Tuning an antibody Fv against a chemosensory protein

The target was a chemosensory protein from Ditrysia, the group containing most moths and butterflies. The site was a largely acidic surface of helices and loops, with a hydrophobic patch alongside the charges.

Target sequence: MKIFLIFALALAACSAETYTTENDNFDITAVVADTEALRKLTNCFIDKGECDTVGAGFKEDLGEAVEQACKKCTDAQKHIFKHFIAGLKEKLPAENQAFRNKYDPQNKYFVALEEAVAKY

Starting Fv: VH: QVQLVQSGAEVKKPGASVKVSCKASGYEDTNRAIHWVRQAPGQGLEWMGRIARDGSNIKYAPRLQDRVTMTRDTSTSTVYMELSSLRSEDTAVYYCARLPRTLPNYWGQGTTVTVSS VL: DVVMTQSPLSLPVTLGQPASISCKSSQSVLSVYGITFLNWFQQRPGQSPRRLIYEVSNRDSGVPDRFSGSGSGTDFTLKISRVEAEDVGVYYCMQNLHPPFTFGQGTRLEIK

A model of the two together, with the target as the first chain:
Amino acid sequence: MKIFLIFALALAACSAETYTTENDNFDITAVVADTEALRKLTNCFIDKGECDTVGAGFKEDLGEAVEQACKKCTDAQKHIFKHFIAGLKEKLPAENQAFRNKYDPQNKYFVALEEAVAKY
Amino acid sequence: QVQLVQSGAEVKKPGASVKVSCKASGYEDTNRAIHWVRQAPGQGLEWMGRIARDGSNIKYAPRLQDRVTMTRDTSTSTVYMELSSLRSEDTAVYYCARLPRTLPNYWGQGTTVTVSS
Amino acid sequence: DVVMTQSPLSLPVTLGQPASISCKSSQSVLSVYGITFLNWFQQRPGQSPRRLIYEVSNRDSGVPDRFSGSGSGTDFTLKISRVEAEDVGVYYCMQNLHPPFTFGQGTRLEIK
């Protein structure tokens, strides 16, 4: 009993190190394909527009996720982040610059972040 | 399991302020926005605002933004809602809640605030 | 603000009979992401609210399958296929697309 309780607590702590999965089913590919949808989501992140529940949920973890190269991200979240970054760079260069200015003003984090999400 | 435990009932005079606490037990340091919703006696539900897990990204309902302040103490897993310049129509049960879009919601037990002269 | 309008506001129902509650929003609650941000909450007497349904038709865990949601655009419906005594309470629709998030006025369901 005591050994199992200690082991169970350790497992729970390990499983609790990811961000909330409430948006893991988000269809980032469809959003990136729709420039208006991508702009709305990005404008939430860069403080140029209202955040709906999806945008607000992602935004809560976004600063930490950039700084830590998505260390606490689930595989689904890494997939979402990869495609968001790529779509933003391709379709919305002004918003991409504003996003980088807000979340990586010293240009310290994005290389490691992009490497961390590349295969997802 | 997450549980949200709120501070006890308050009786206040008009013009005073009230500060309600909401402590998460089992709270994880991830994705833990807290919403505040109030309900006047015999009335419906009114969303008051939300505060992100790190105390950033606060959004207040416009009708209350001049009088409401939400703060967070991450070291104690506690969120505070303060409502100033109280009026009799602020008499209500005040709920804190975690309202993730596609995951289970959790509500505090409610805190009754009575504003009377 | 998005105004959520419920009908009826009072709903007496015989045990075992169906119940239906309408909710209309003053604006579309369909996001540009293709997600419809319409929820249904139940509040039993003396209790905190409980979400029953999110995104129009998805039941939360532990919600009986006699509860179902439907609708699109601005018109939404909650149905209870066979009302049970435990279903007594107030039901609210709620939109969480456009801050401030807003609830309908509530529909009081009672056993007659």

Structures and outcomes alike were predicted by computation, and none was measured. Numbering is sequential along each chain, and antibody residues are marked heavy or light.

In the starting model, the heavy chain faced target E22, N23, E50, E60, D61 and E64, while the light chain covered the patch around target F26, V31, L41 and V54. This Fv was the first running best, and each design was built on the running best of its time.

The first design carried heavy N57D/light Y33L. Heavy N57 had grazed target K59, while light Y33, in CDR-L1, had nestled against target F26, V31, A37, L41, D52 and V54. The pair was predicted to make the Fv less sticky and was dropped. The aspartate found no stable partner, and the leucine reached only target N25, F26 and V54, probably too short to fill the tyrosine's space.

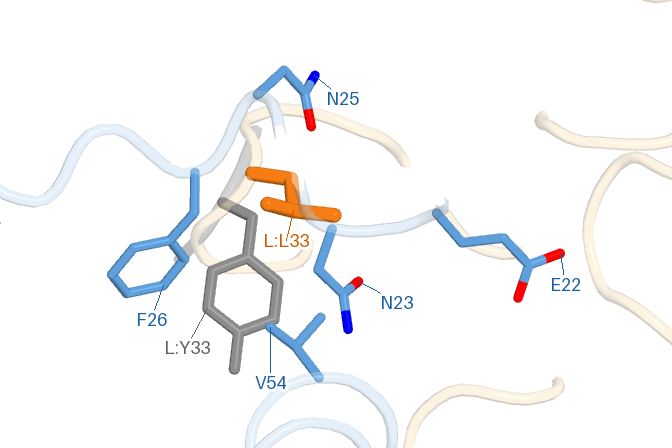
Light Y33L near target F26 and V54, with the old binder laid onto the new pose, the old side chain gray, the new one orange and target residues blue. Throughout, dashed lines are the polar contacts of just the one model drawn; the description keeps to bonds found in a majority of the models.

Next came heavy T102N/P104Q in CDR-H3. The threonine had hydrogen-bonded to the backbone of target E22, and the proline had no lasting contact. Predicted binding was about level with the running best, which stayed in place. The asparagine kept that hydrogen bond and the glutamine remained unengaged, which may explain the tolerance.

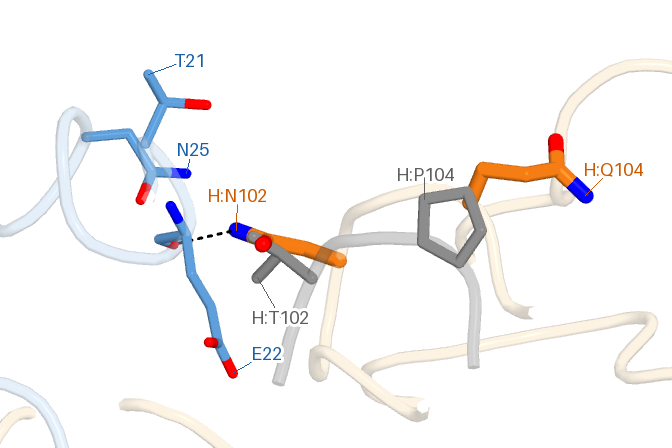
Heavy T102N/P104Q with target T21, E22 and N25.

Heavy N31E/R53K changed a CDR-H1 asparagine that brushed target E60 and a CDR-H2 arginine salt-bridged to target D61 and E64. Modeling suggested that the Fv roughly retained its affinity, and neither mutation was kept. The lysine bridged only to target D61, and the glutamate lay near the like charge of target E17. Both changes looked unfavorable, so the contacts did not explain the even result.

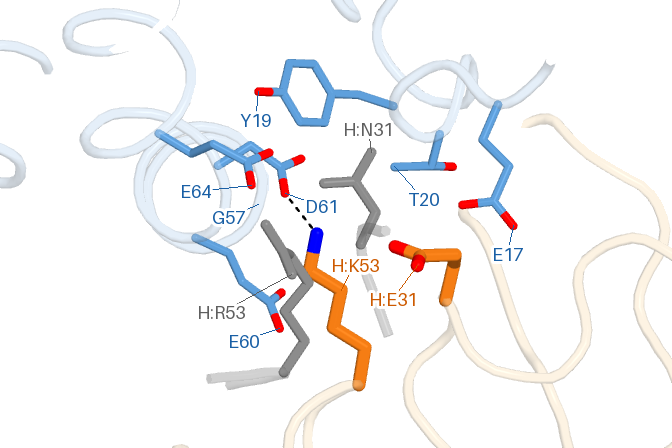
Heavy N31E/R53K with target E17, E60, D61 and E64.

Heavy L103W/light Y33M replaced a CDR-H3 leucine resting on target E22 and the tyrosine in the hydrophobic patch. The Fv came out far less sticky in the prediction and was set aside. The pose shifted, the tryptophan only skimmed target T21 and E22, and the methionine touched target N23, F26 and V54. A flexible chain seemed a poor substitute for the tyrosine ring, though the bulky tryptophan may also have hurt.

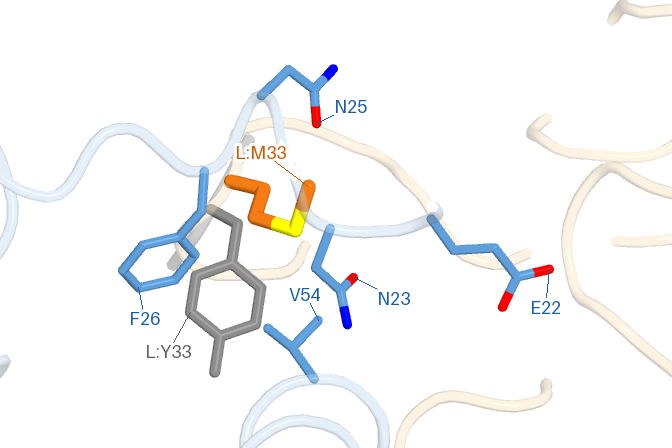
Light Y33M near target N23, F26 and V54, with the old binder laid onto the new pose.

In heavy R101E/light P99L, the original CDR-H3 arginine had hydrogen-bonded to target N23 and, through its backbone, to E22, while lying against T53 and V54. The CDR-L3 proline had grazed target E50 and C51. Computed binding fell far below the running best, and the pair was discarded. The model could not place the Fv reliably, so repulsion between the glutamate and the acidic site was only a plausible guess.

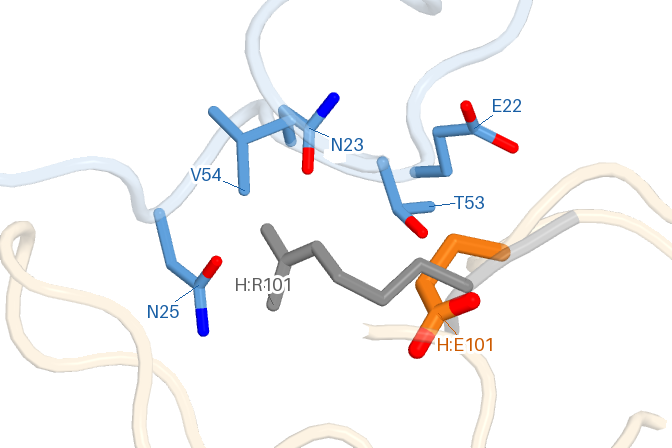
Heavy R101E with target E22, N23, T53 and V54.

Light V32W/Y33H altered both the tyrosine in the patch and its neighbor, a valine touching target A37 and K40. Modeling suggested a large loss of affinity, leaving the running best unchanged. In a shifted pose, the tryptophan met target F26 and V31 and hydrogen-bonded to D52, while the histidine kept only target F26 and V54. A large ring next door apparently could not stand in for the tyrosine.

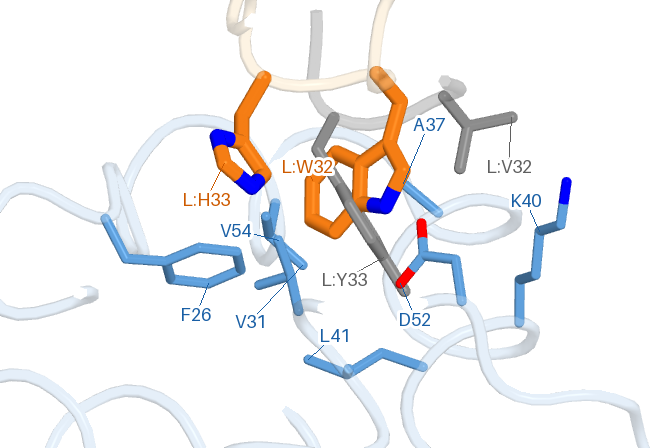
Light V32W/Y33H with target F26, V31, D52 and V54.

Heavy L103T/light I35L exchanged the leucine on target E22 and a CDR-L1 isoleucine on target F26. These mutations rendered the modeled Fv less sticky and were not kept. The pose moved, the threonine scarcely reached target E22, and the new leucine lay against target N25. Heavy R53 also lost its salt bridges, suggesting that modest changes in shape could unsettle contacts elsewhere.

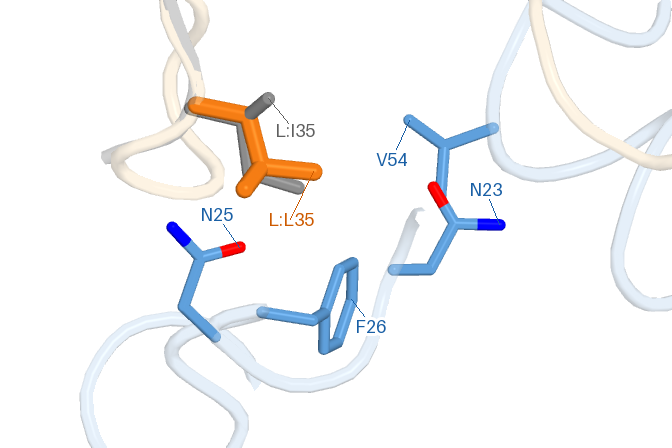
Light I35L near target N25 and F26, with the old binder laid onto the new pose.

Heavy N57D/light H98G involved the CDR-H2 asparagine grazing target K59 and a CDR-L3 histidine with no stable partner. Predicted binding went up, and this became the running best. The aspartate still only grazed target K59, and the glycine brushed target D52 and T53. Elsewhere, heavy R32 gained a salt bridge to target D61 and the heavy A33 backbone bonded to target E60, though some other contacts lapsed. Removing the histidine may have let the Fv settle differently, but neither mutation was tested alone.

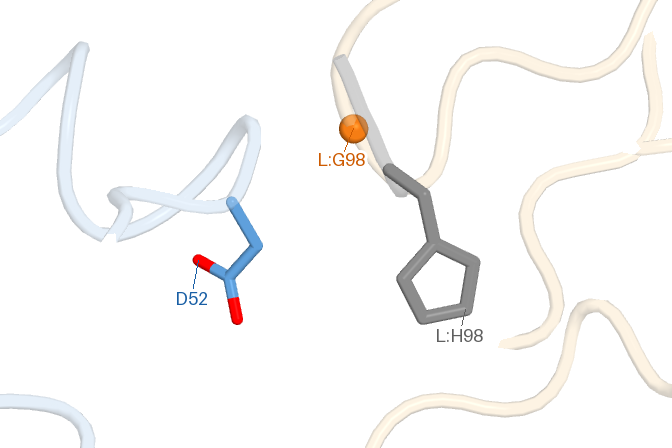
Light H98G with target D52.

On that background, light V32E/F37L replaced the valine against target A37 and K40 and a CDR-L1 phenylalanine against target T53 and V54. The model indicated that the Fv lost affinity, and the pair was dropped. The pose shifted, and the glutamate bridged to target K40 but sat near target D52, while the leucine kept only target V54. Repulsion and thinner packing probably outweighed the new salt bridge.

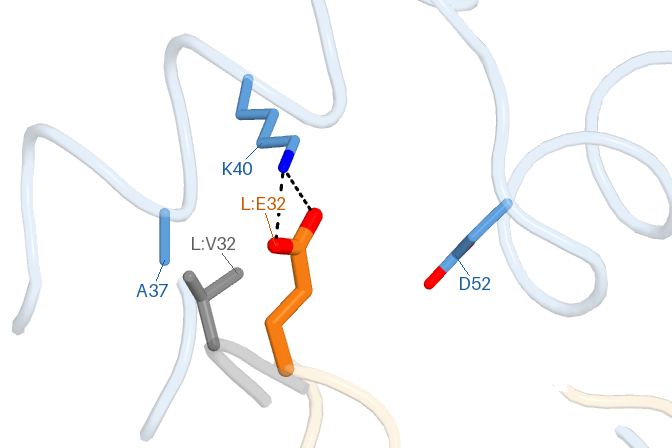
Light V32E with target A37, K40 and D52.

Heavy A33H/light Y33N changed the CDR-H1 alanine whose backbone bonded to target E60, along with the tyrosine in the patch. The Fv was predicted to be far less sticky and was passed over. The histidine hydrogen-bonded to target E60, but heavy R53 lost its hold on target E60 and D61, and the asparagine touched only target F26. A small polar side chain likely left the patch poorly covered.

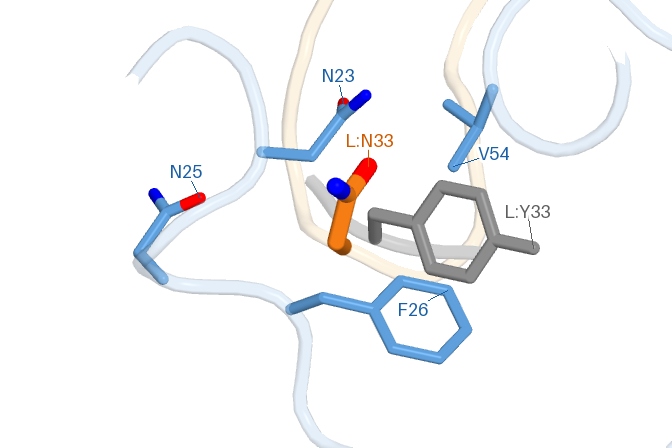
Light Y33N near target F26 and V54, with the old binder laid onto the new pose.

Heavy A33K/light Y33A revisited the same residues, facing target E60 and the patch respectively. Expected binding dropped far below the running best, which again stood. No trustworthy pose emerged to give contacts. Loss of the ring fitted the earlier results, although the lysine could have contributed.

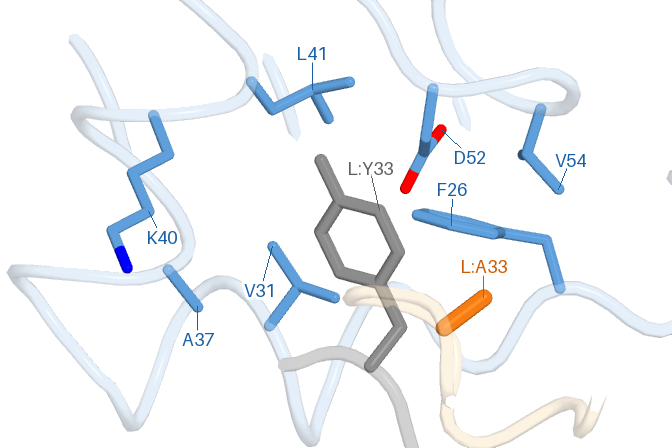
Light Y33A with target F26, V31, L41 and V54.

Heavy G55P/R101Y replaced a CDR-H2 glycine without lasting contacts and the arginine engaging target E22, N23, T53 and V54. Modeling suggested that the Fv gained affinity, and both mutations were carried forward. The tyrosine lay against target E22 and T53 and kept the hydrogen bond to N23, while light Y33 gained one to target D52. Positive charge thus seemed dispensable at heavy 101. The proline made no steady contact but might have stiffened its loop, so the credit could not be divided.

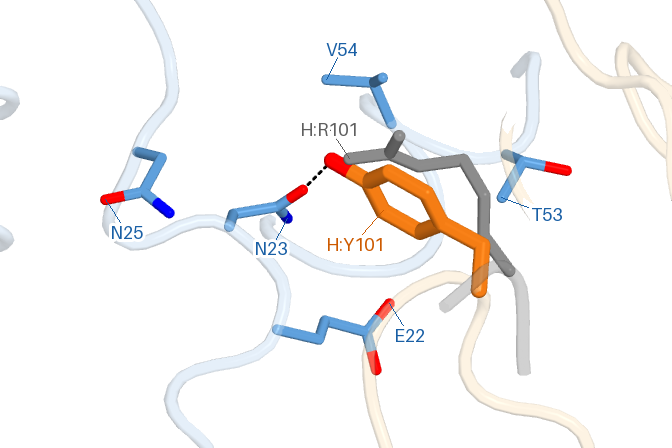
Heavy R101Y with target E22, N23, T53 and V54.

Heavy P100Y/light N96D changed a CDR-H3 proline resting on target E22 and a CDR-L3 asparagine whose backbone bonded to target T53. The pair made the Fv stickier in the prediction, giving a new running best. The tyrosine spanned target T20 and E22, the aspartate held target T53 through both backbone and side-chain hydrogen bonds, and heavy R32 gained a salt bridge to target E22. Broader packing, richer hydrogen bonding or both could have been responsible.

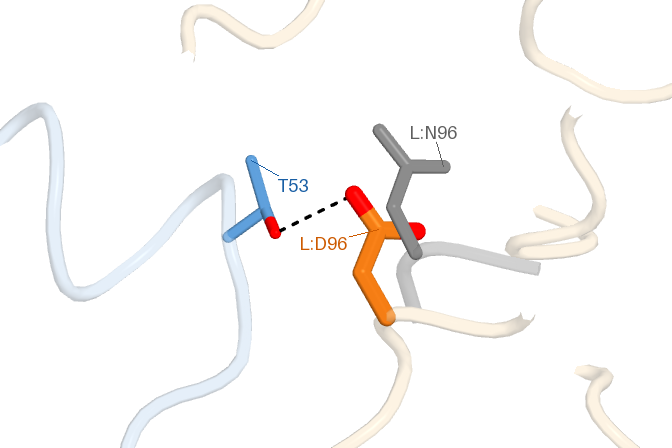
Light N96D with target T53.

Heavy Y100G/light D96N then removed the ring lying on target T20 and E22 and returned the aspartate on target T53 to asparagine. Computed binding was down against the running best, so neither was kept. The glycine had no stable contact, and the asparagine retained only a backbone hydrogen bond to target T53. This supported the value of the previous pair without separating its members.

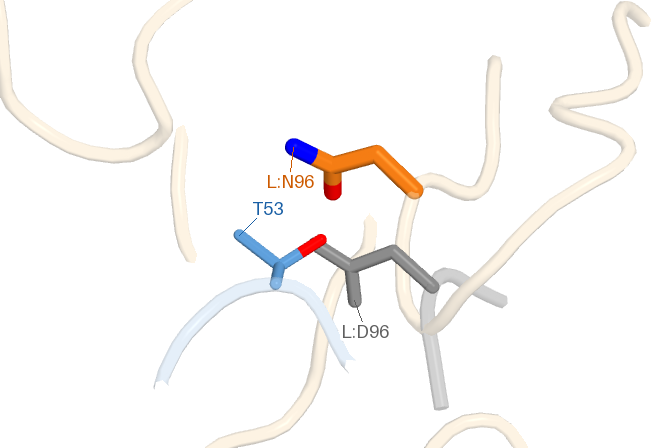
Light D96N with target T53.

The best design overall carried heavy G55P/N57D/P100Y/R101Y and light N96D/H98G. Its interface was modeled with confidence, and its predicted binding was far better than that of the starting Fv.

Final Fv: VH: QVQLVQSGAEVKKPGASVKVSCKASGYEDTNRAIHWVRQAPGQGLEWMGRIARDPSDIKYAPRLQDRVTMTRDTSTSTVYMELSSLRSEDTAVYYCARLYYTLPNYWGQGTTVTVSS VL: DVVMTQSPLSLPVTLGQPASISCKSSQSVLSVYGITFLNWFQQRPGQSPRRLIYEVSNRDSGVPDRFSGSGSGTDFTLKISRVEAEDVGVYYCMQDLGPPFTFGQGTRLEIK

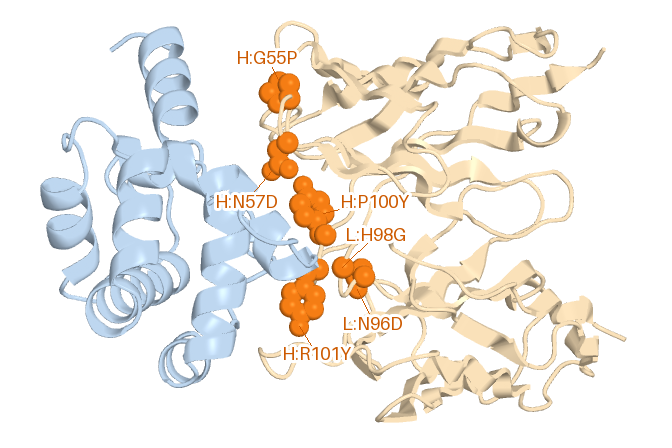
The whole final complex, with the target pale blue, the binder pale orange and side chains that differ from the start as orange spheres.

For this target, the predictions favored a tyrosine at light 33, spread across target F26, V31, L41 and V54 and flanked by hydrophobic light V32, I35 and F37. Every design that replaced it fared worse, though each carried a second mutation. They also favored tyrosines at heavy 100 and 101, a hydrogen-bonding side chain at heavy 102 and leucine at heavy 103 around target E22, and aspartate at light 96 on target T53. Light G98, heavy P55 and heavy D57 belonged to successful pairs, but their individual worth remained unknown.

Charge was best judged locally: heavy R32, R53 and K59 met target E22, D61 and E50, while heavy D57 ended up paired with target K59. The predictions argued against shrinking the aromatic side chains at the interface and, more tentatively, against glutamate at heavy 101 or light 32, close to the target's own acids.